Substitutions in a minibinder against ribosomal processing cysteine protease Prp

The target was ribosomal processing cysteine protease Prp from Clostridia.

Target sequence: MIRVVFWQGTGGTFTGFTVTGHAGYRPKGEDIVCAAVSALAQTAVLSLKEHLEEEPVVSIQDGVLDCRLPAGLSPAGQEKARVILKTIEVGLKAIASDYRQYVAVEYKSI

Starting binder sequence: DSEKSEIAAELAMEYARRAKEIAKENPPEEELIKKFEELLKELKKKLKENGISEEMISIVIGAVAGVAIALLIAKAAKNQ

The predicted pose of the binder on its target:
């Protein structure tokens, strides 16, 4: 099972995301779906790195990708981050809806 | 500025949903790629028409293209 958690702060704004189940042995169909989820997650990380005034805090350990927005973003930086993360969420939920046995998208408050 | 950010976010999410609908029709891969290219061209035009900055256009197009690529990858799982 691949799990994507979107972390939410005050007012339900996204503050980051975590992807677990990213590494290790998988059934054939699941490994392709994992590649799709990974491509989308890495797109989010790269876009945040390229466009925000501060880099996201990124950790990759033991099959867990954790990405958190930096503290102190300007209003413009917050808007860019929102566009990136909300769009990526749509894509991840689309994949999850077609592959419910392989992918779950969840939401947690900080 | 805040209004344009909301328009950009709404267009990005709308076009990501359209990419999902196109993929759900399960067309041949060549047709799917062509439809995604047309979708992205239309999105870019709409962003420009709404006065969205070039940087935000790049962000939106990159994010929606990322969604389209992920859906192309996921399509391979259905063809297995």
């Amino acid at each position: 099972m691949i799990r994507v958690v979107f972390w939410q702060g005050t007012g339900g704004t996204f503050t980051g995301f975590t992807v677990t189940g990213h590494a290790g042995y998988r059934p054939k169909g699941e490994d392709i779906v994992c590649a799709a989820v990974s491509a989308l997650a890495q797109t989010a990380v790269l876009s945040l790195k390229e466009h925000l005034e501060e880099e996201p805090v990124v950790s990759i350990q033991d099959g867990v990708l954790d990405c958190r927005l930096p503290a102190g973003l300007s209003p413009a930086g917050q808007e860019k981050a929102r566009v990136i993360l909300k769009t990526i969420e749509v894509g991840l939920k689309a994949i999850a809806s077609d592959y419910r046995q392989y992918v779950a998208v969840e939401y947690k408050s900080i | 500025d805040s209004e344009k950010s909301e328009i950009a976010a709404e267009l990005a999410m709308e076009y990501a949903r359209r990419a999902k609908e196109i993929a759900k029709e399960n067309p041949p891969e060549e047709e799917l790629i062509k439809k995604f290219e047309e979708l992205l061209k239309e999105l870019k035009k709409k962003l420009k028409e709404n006065g969205i900055s070039e940087e935000m256009i790049s962000i939106v197009i990159g994010a929606v293209a990322g969604v389209a690529i992920a859906l192309l990858i996921a399509k391979a799982a259905k063809n297995q």

All structures and binding outcomes were computed, and none was measured.

1. Design 1 carried I73K in binder helix 3, where Ile73 had rested against target Ala35 and Ala36. With this substitution, binding was expected to stay level with the parent, the starting binder, which was retained. Lys73 lay against target Ala36 and Ala39, its aliphatic stem probably standing in for isoleucine.

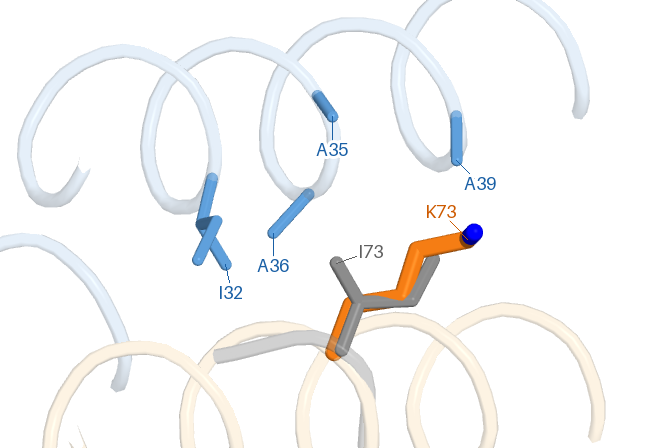
I73K near target Ile32, Ala35, Ala36 and Ala39, with the old side chain gray, the new one orange and target residues blue. Here and below, any dashes link polar atoms that lie close in one sampled model; the description keeps to bonds found in a majority of the models.

2. Design 2 combined E6R in helix 1 with M56R and K78R in helix 3. Binder Glu6 had grazed target Arg82, Met56 had contacted target Lys80 and Val83, and Lys78 had met target Tyr99 and paired with Asp98. Predicted affinity fell sharply, and no reliable pose emerged. Repulsion near target Arg82 and Lys80 was plausible, but the substitutions could not be separated.

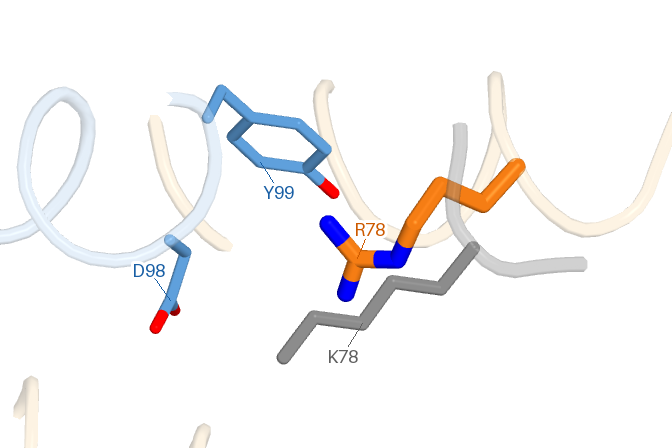
K78R near target Asp98 and Tyr99, with the variant superimposed on the parent's pose.

3. Design 3 introduced A12S in helix 1, where Ala12 had contacted target Thr87. The result was improved predicted binding, and this design became the parent. Ser12 formed a hydrogen bond to target Thr87, suggesting that a small polar partner suited the threonine hydroxyl.

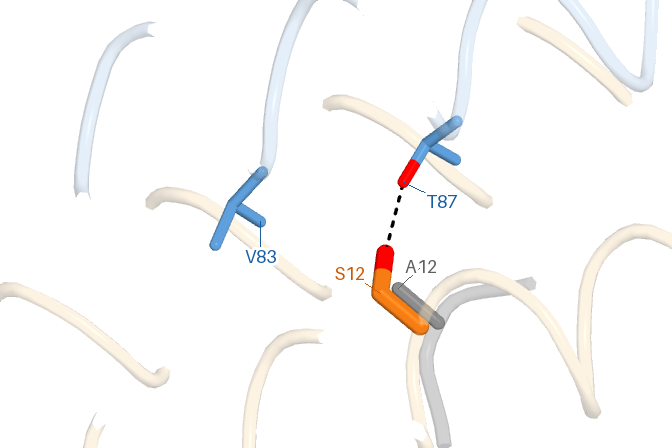
A12S beside target Val83 and Thr87.

4. Design 4 combined M56E, A74M and A77M in helix 3. Binder Met56 had contacted target Lys80 and Val83, Ala74 had touched target Tyr99 with a backbone hydrogen bond, and Ala77 had met target Ile32. Binding was expected to decrease greatly relative to the parent. Glu56 made no stable contact, Met74 met target Val33, Ala36 and Tyr99 without the hydrogen bond, and Met77 stayed on target Ile32. Lost packing at 56 or bulk at 74 may have been responsible.

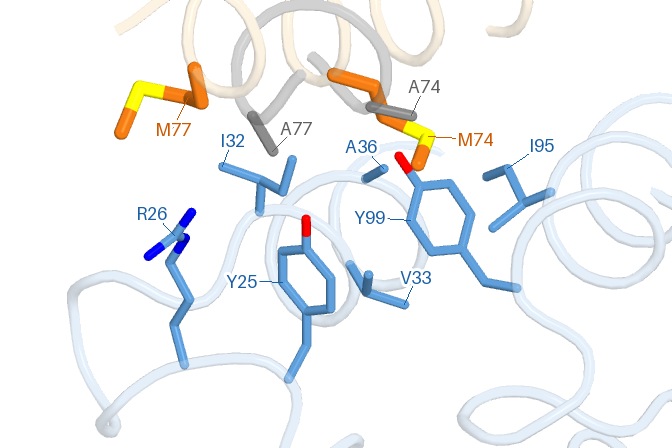
A74M and A77M among target Ile32, Val33, Ala36 and Tyr99.

5. Design 5 carried I59F, G62A and A77I in helix 3. Binder Ile59 had nestled among target His51, Lys80, Val83 and Ile84, Gly62 had brushed target Thr43, and Ala77 had met target Ile32. These changes lowered predicted affinity steeply, and the binder could not be placed reliably. All three added volume, so crowding was possible, though none could be singled out.

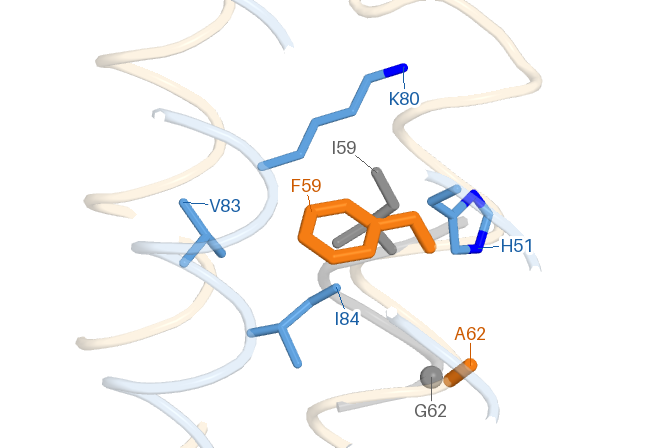
I59F and G62A with target His51, Lys80, Val83 and Ile84.

6. Design 6 made M56Y alone, replacing the methionine that lay against target Lys80 and Val83. Modelled binding deteriorated markedly. Tyr56 stayed on target Lys80 and hydrogen-bonded to the backbone of target Ala76 but left Val83, while binder Ala74 lost its packing against target Tyr99. The new bond apparently could not replace methionine's flexible, nonpolar fit.

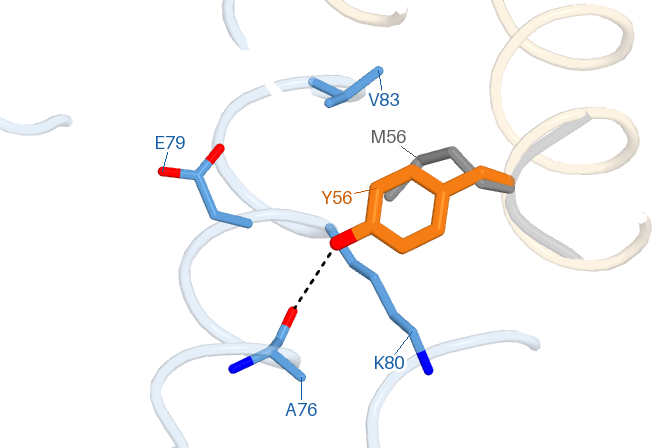
M56Y with target Ala76, Glu79, Lys80 and Val83.

7. Design 7 introduced A9E in helix 1, where Ala9 had only skimmed target Arg82 and Val83. With A9E, binding was expected to increase, and this design became the parent. Glu9 lay along target Arg82 in a salt bridge, and binder Ser5 gained a hydrogen bond to the same arginine. Longer reach, complementary charge or both could have helped.

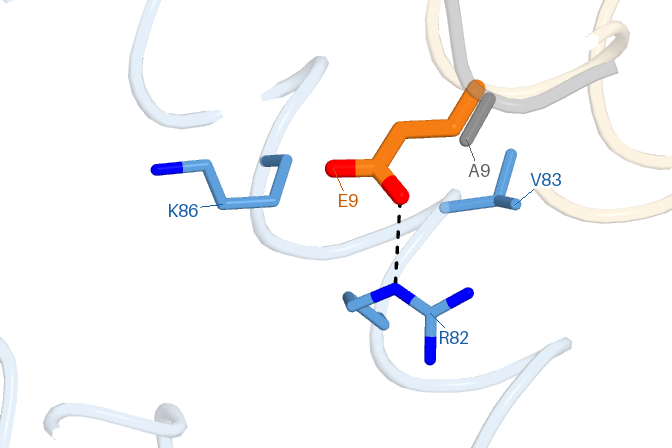
A9E near target Arg82, Val83 and Lys86.

8. Design 8 carried M13E in helix 1, where Met13 had covered target Lys86 and Val90. The modified binder's predicted affinity fell. Glu13 kept both neighbours but formed no salt bridge with the lysine, and a carboxylate probably suited the nonpolar valine less well.

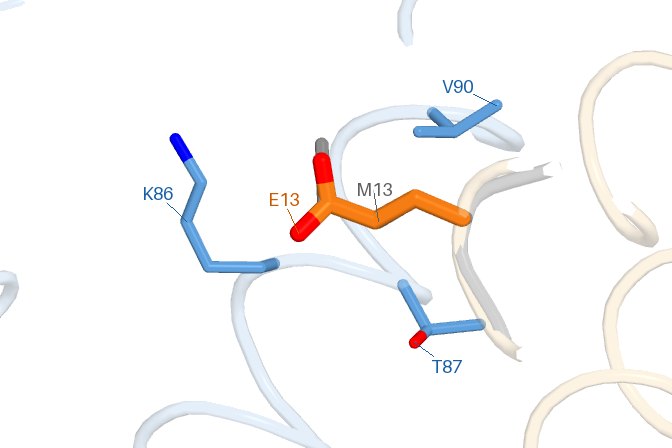
M13E with target Lys86, Thr87 and Val90.

9. Design 9 introduced A70V in helix 3, where Ala70 had sat against target Leu40. The outcome was a large deterioration in predicted binding. Val70 reached target Ala36, Leu40 and Ile95, but binder Ile73 lost target Ala35 and Ala36, and binder Ala76 lost target Ile32. The branched side chain likely wedged the end of the helix away.

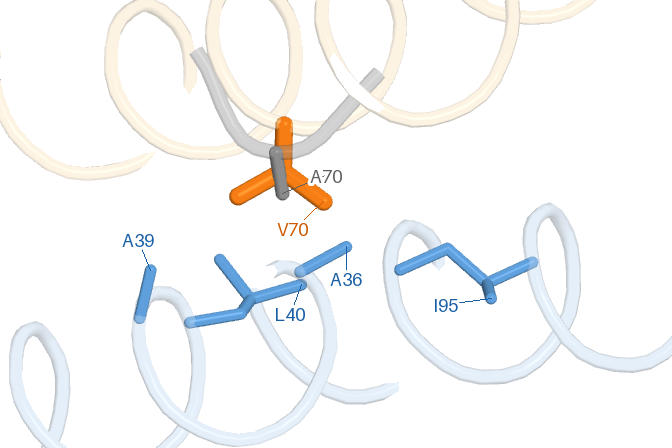
A70V among target Ala36, Ala39, Leu40 and Ile95.

10. Design 10 combined E55A, I59M and A74E in helix 3. Binder Glu55 had hydrogen-bonded to target His51 and paired with Lys80, Ile59 had contacted those residues plus target Val83 and Ile84, and Ala74 had made a backbone hydrogen bond to target Tyr99. Binding was expected to drop far below the parent's. No dependable pose was available to explain this, although losing the Glu55 carboxylate may have contributed.

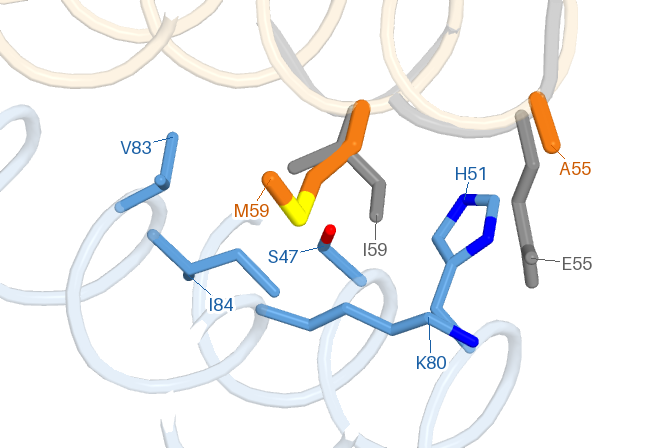
I59M and E55A near target His51, Lys80, Val83 and Ile84, with the variant superimposed on the parent's pose.

11. Design 11 combined K44E in helix 2 with G66A and K75R in helix 3. Binder Lys44 had lacked stable target contact, Gly66 had grazed target Leu40 and Thr43, and Lys75 had brushed target Tyr99. Predicted affinity rose, and all three substitutions passed into the new parent. Ala66 settled against target Thr43, whereas Glu44 and Arg75 gained no contacts. The added methyl plausibly filled a gap and steadied the helix, but its effect was not isolated.

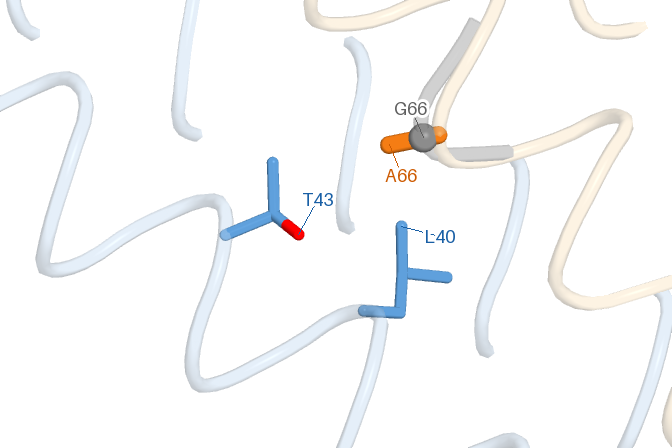
G66A beside target Leu40 and Thr43.

12. Design 12 carried A74F, at the alanine that made a backbone hydrogen bond to target Tyr99. Computed binding deteriorated severely. Phe74 touched target Val33, Ala36, Ile95 and Tyr99, but the hydrogen bond disappeared and binder Ala77 left target Gly29. As with methionine here, bulk probably prevented a close backbone approach.

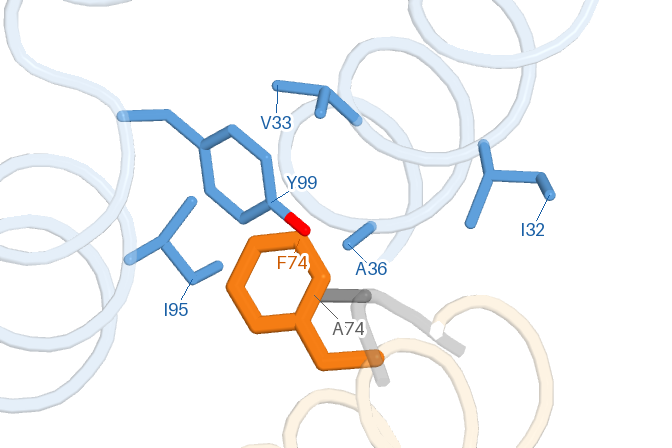
A74F among target Val33, Ala36, Ile95 and Tyr99.

13. Design 13 combined S2N, S12T and A16S in helix 1. Binder Ser2 had skimmed target Glu79, Ser12 had hydrogen-bonded to target Thr87, and Ala16 had contacted target Val90. In this variant, binding was expected to decrease substantially. Asn2 had no stable contact, and Thr12 and Ser16 kept their neighbours, but the Thr87 bond was lost, as was that from binder Ser5 to target Arg82. Branching at 12 or polarity at 16 may have disturbed the fit.

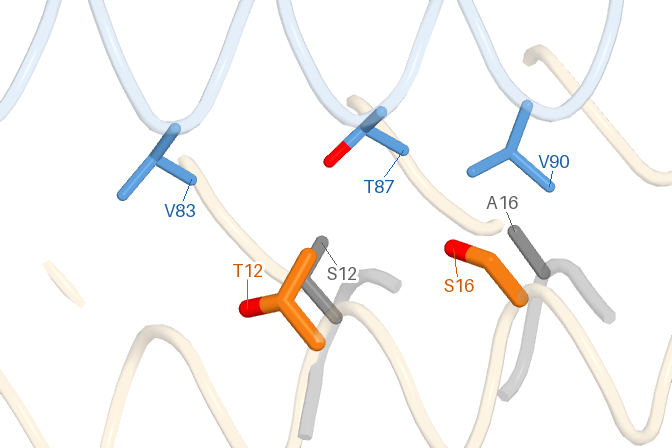
S12T and A16S with target Val83, Thr87 and Val90.

14. Design 14 made K78R alone, where the parent's Lys78 had leaned on target Tyr99. Predicted affinity held steady, and the parent was kept. Arg78 exchanged that contact for a salt bridge with target Asp98, apparently an even trade. This suggested that the other substitutions mattered more in design 2.

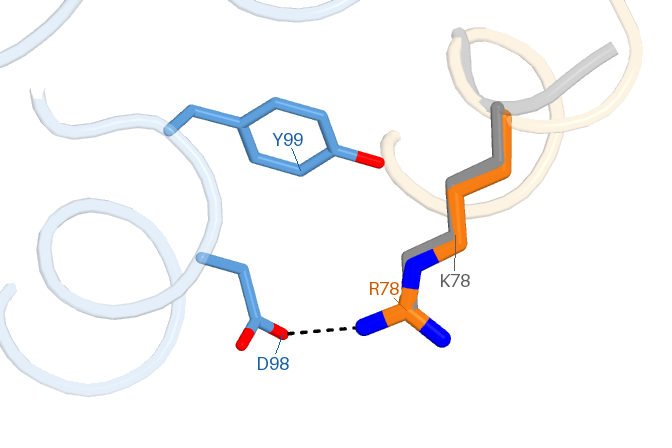
K78R beside target Asp98 and Tyr99.

15. Design 15 introduced E55R, replacing the glutamate that hydrogen-bonded to target His51 and paired with target Lys80. The result was far poorer predicted binding. Arg55 still touched the lysine but lost both polar interactions, and the adjacent positive charges probably repelled each other.

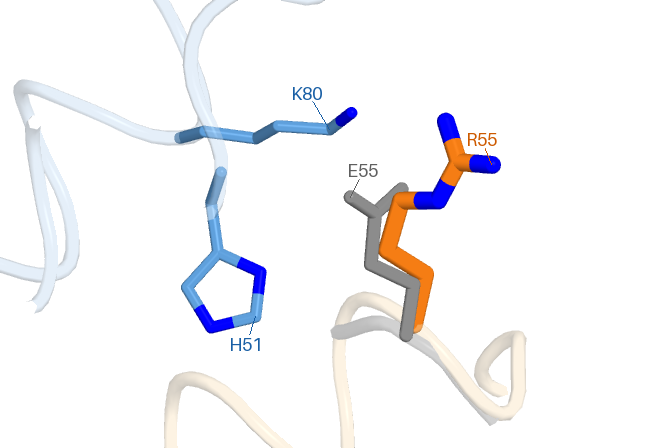
E55R with target His51 and Lys80.

16. Design 16 carried K35R in helix 2, where Lys35 had made no lasting target contact. Binding was expected to stay level with the parent, which was retained. Arg35 also stayed off the target, consistent with a conservative change outside the interface.

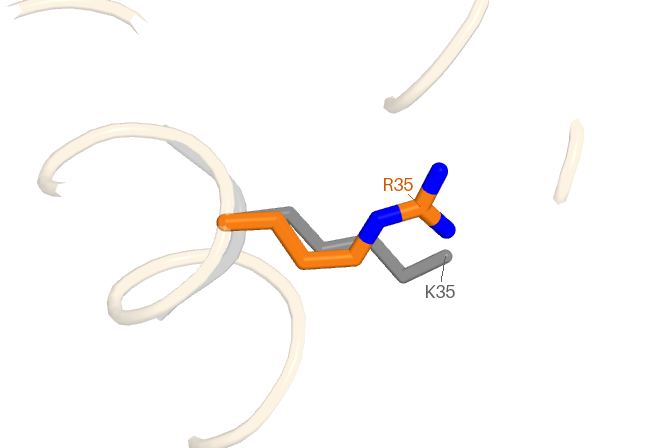
K35R, with no target residue near enough to be drawn.

17. Design 17 introduced E9L, replacing the glutamate salt-bridged to target Arg82. The substitution left modelled affinity about the same, and the parent was kept. Leu9 contacted target Arg82, Val83 and Lys86, while binder Glu6 took over the salt bridge and Ser5 lost its bond to the arginine. Broader packing and the replacement charge pair probably compensated.

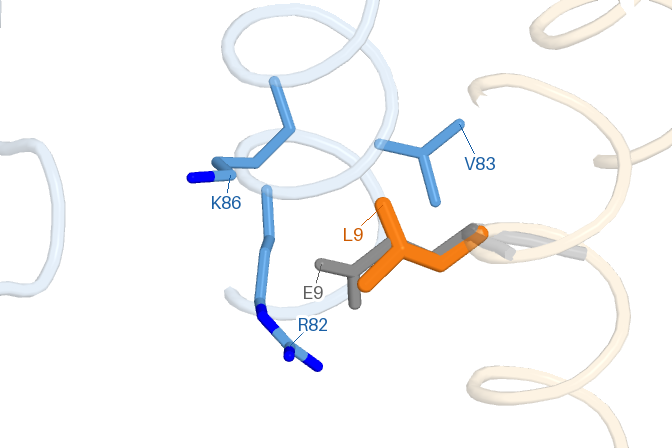
E9L near target Arg82, Val83 and Lys86.

18. Design 18 carried S2Y at the start of helix 1, where Ser2 had lightly touched target Glu79. Predicted binding deteriorated. Tyr2 found no stable partner, and binder Ser5 gained a hydrogen bond to target Glu79. These contacts did not explain the decline.

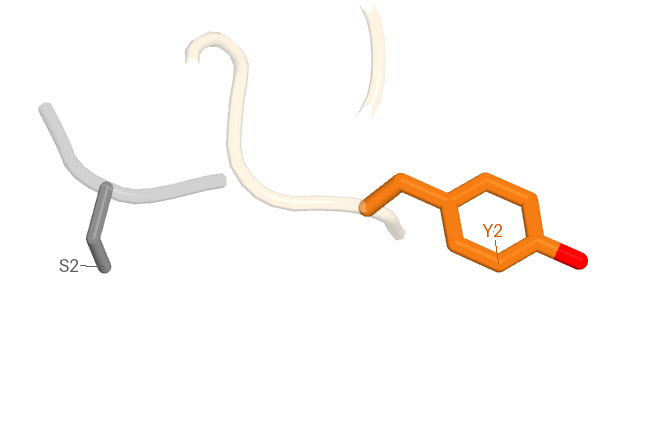
S2Y, with the parent superimposed on the variant's pose and no target residue near enough to be drawn.

Design 11 was the best overall, carrying A9E, A12S, K44E, G66A and K75R. Its predicted binding was far better than that of the starting binder, and its interface was modelled with confidence.

Final binder sequence: DSEKSEIAEELSMEYARRAKEIAKENPPEEELIKKFEELLKELEKKLKENGISEEMISIVIGAVAAVAIALLIARAAKNQ

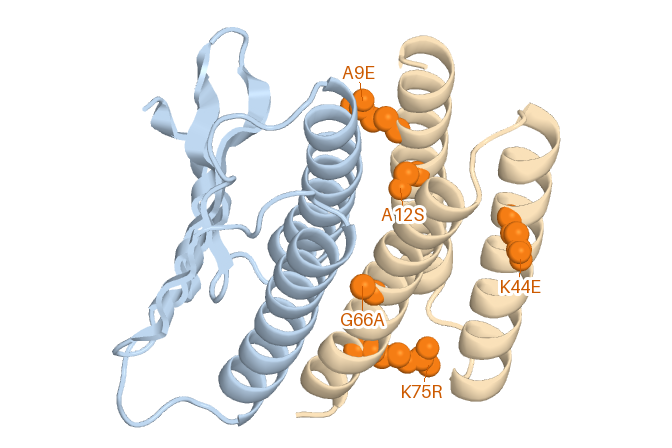
The final complex, with the target pale blue, the binder pale orange and side chains that differ from the start as orange spheres.

The predictions favored an interface carried by binder helices 1 and 3. In helix 1, they preferred serine at 12 to hydrogen-bond with target Thr87, and methionine over glutamate at 13 against target Lys86 and Val90. Position 9 benefited from a side chain long enough to reach target Arg82, with glutamate and leucine serving about equally.

In helix 3, they favored glutamate at 55 facing target His51 and Lys80, and flexible, nonpolar methionine at 56. Isoleucine at 59 and alanine at 66 and 77 also appeared suitable, although these positions were varied only in combination. Small side chains were preferred at 70 and 74, close to target Leu40 and Tyr99, whereas 73 tolerated lysine and 78 arginine. The predictions disfavored positive charge at 55, tyrosine at 2 or 56, and added bulk at 70 or 74, where new side-chain contacts came at the expense of existing ones.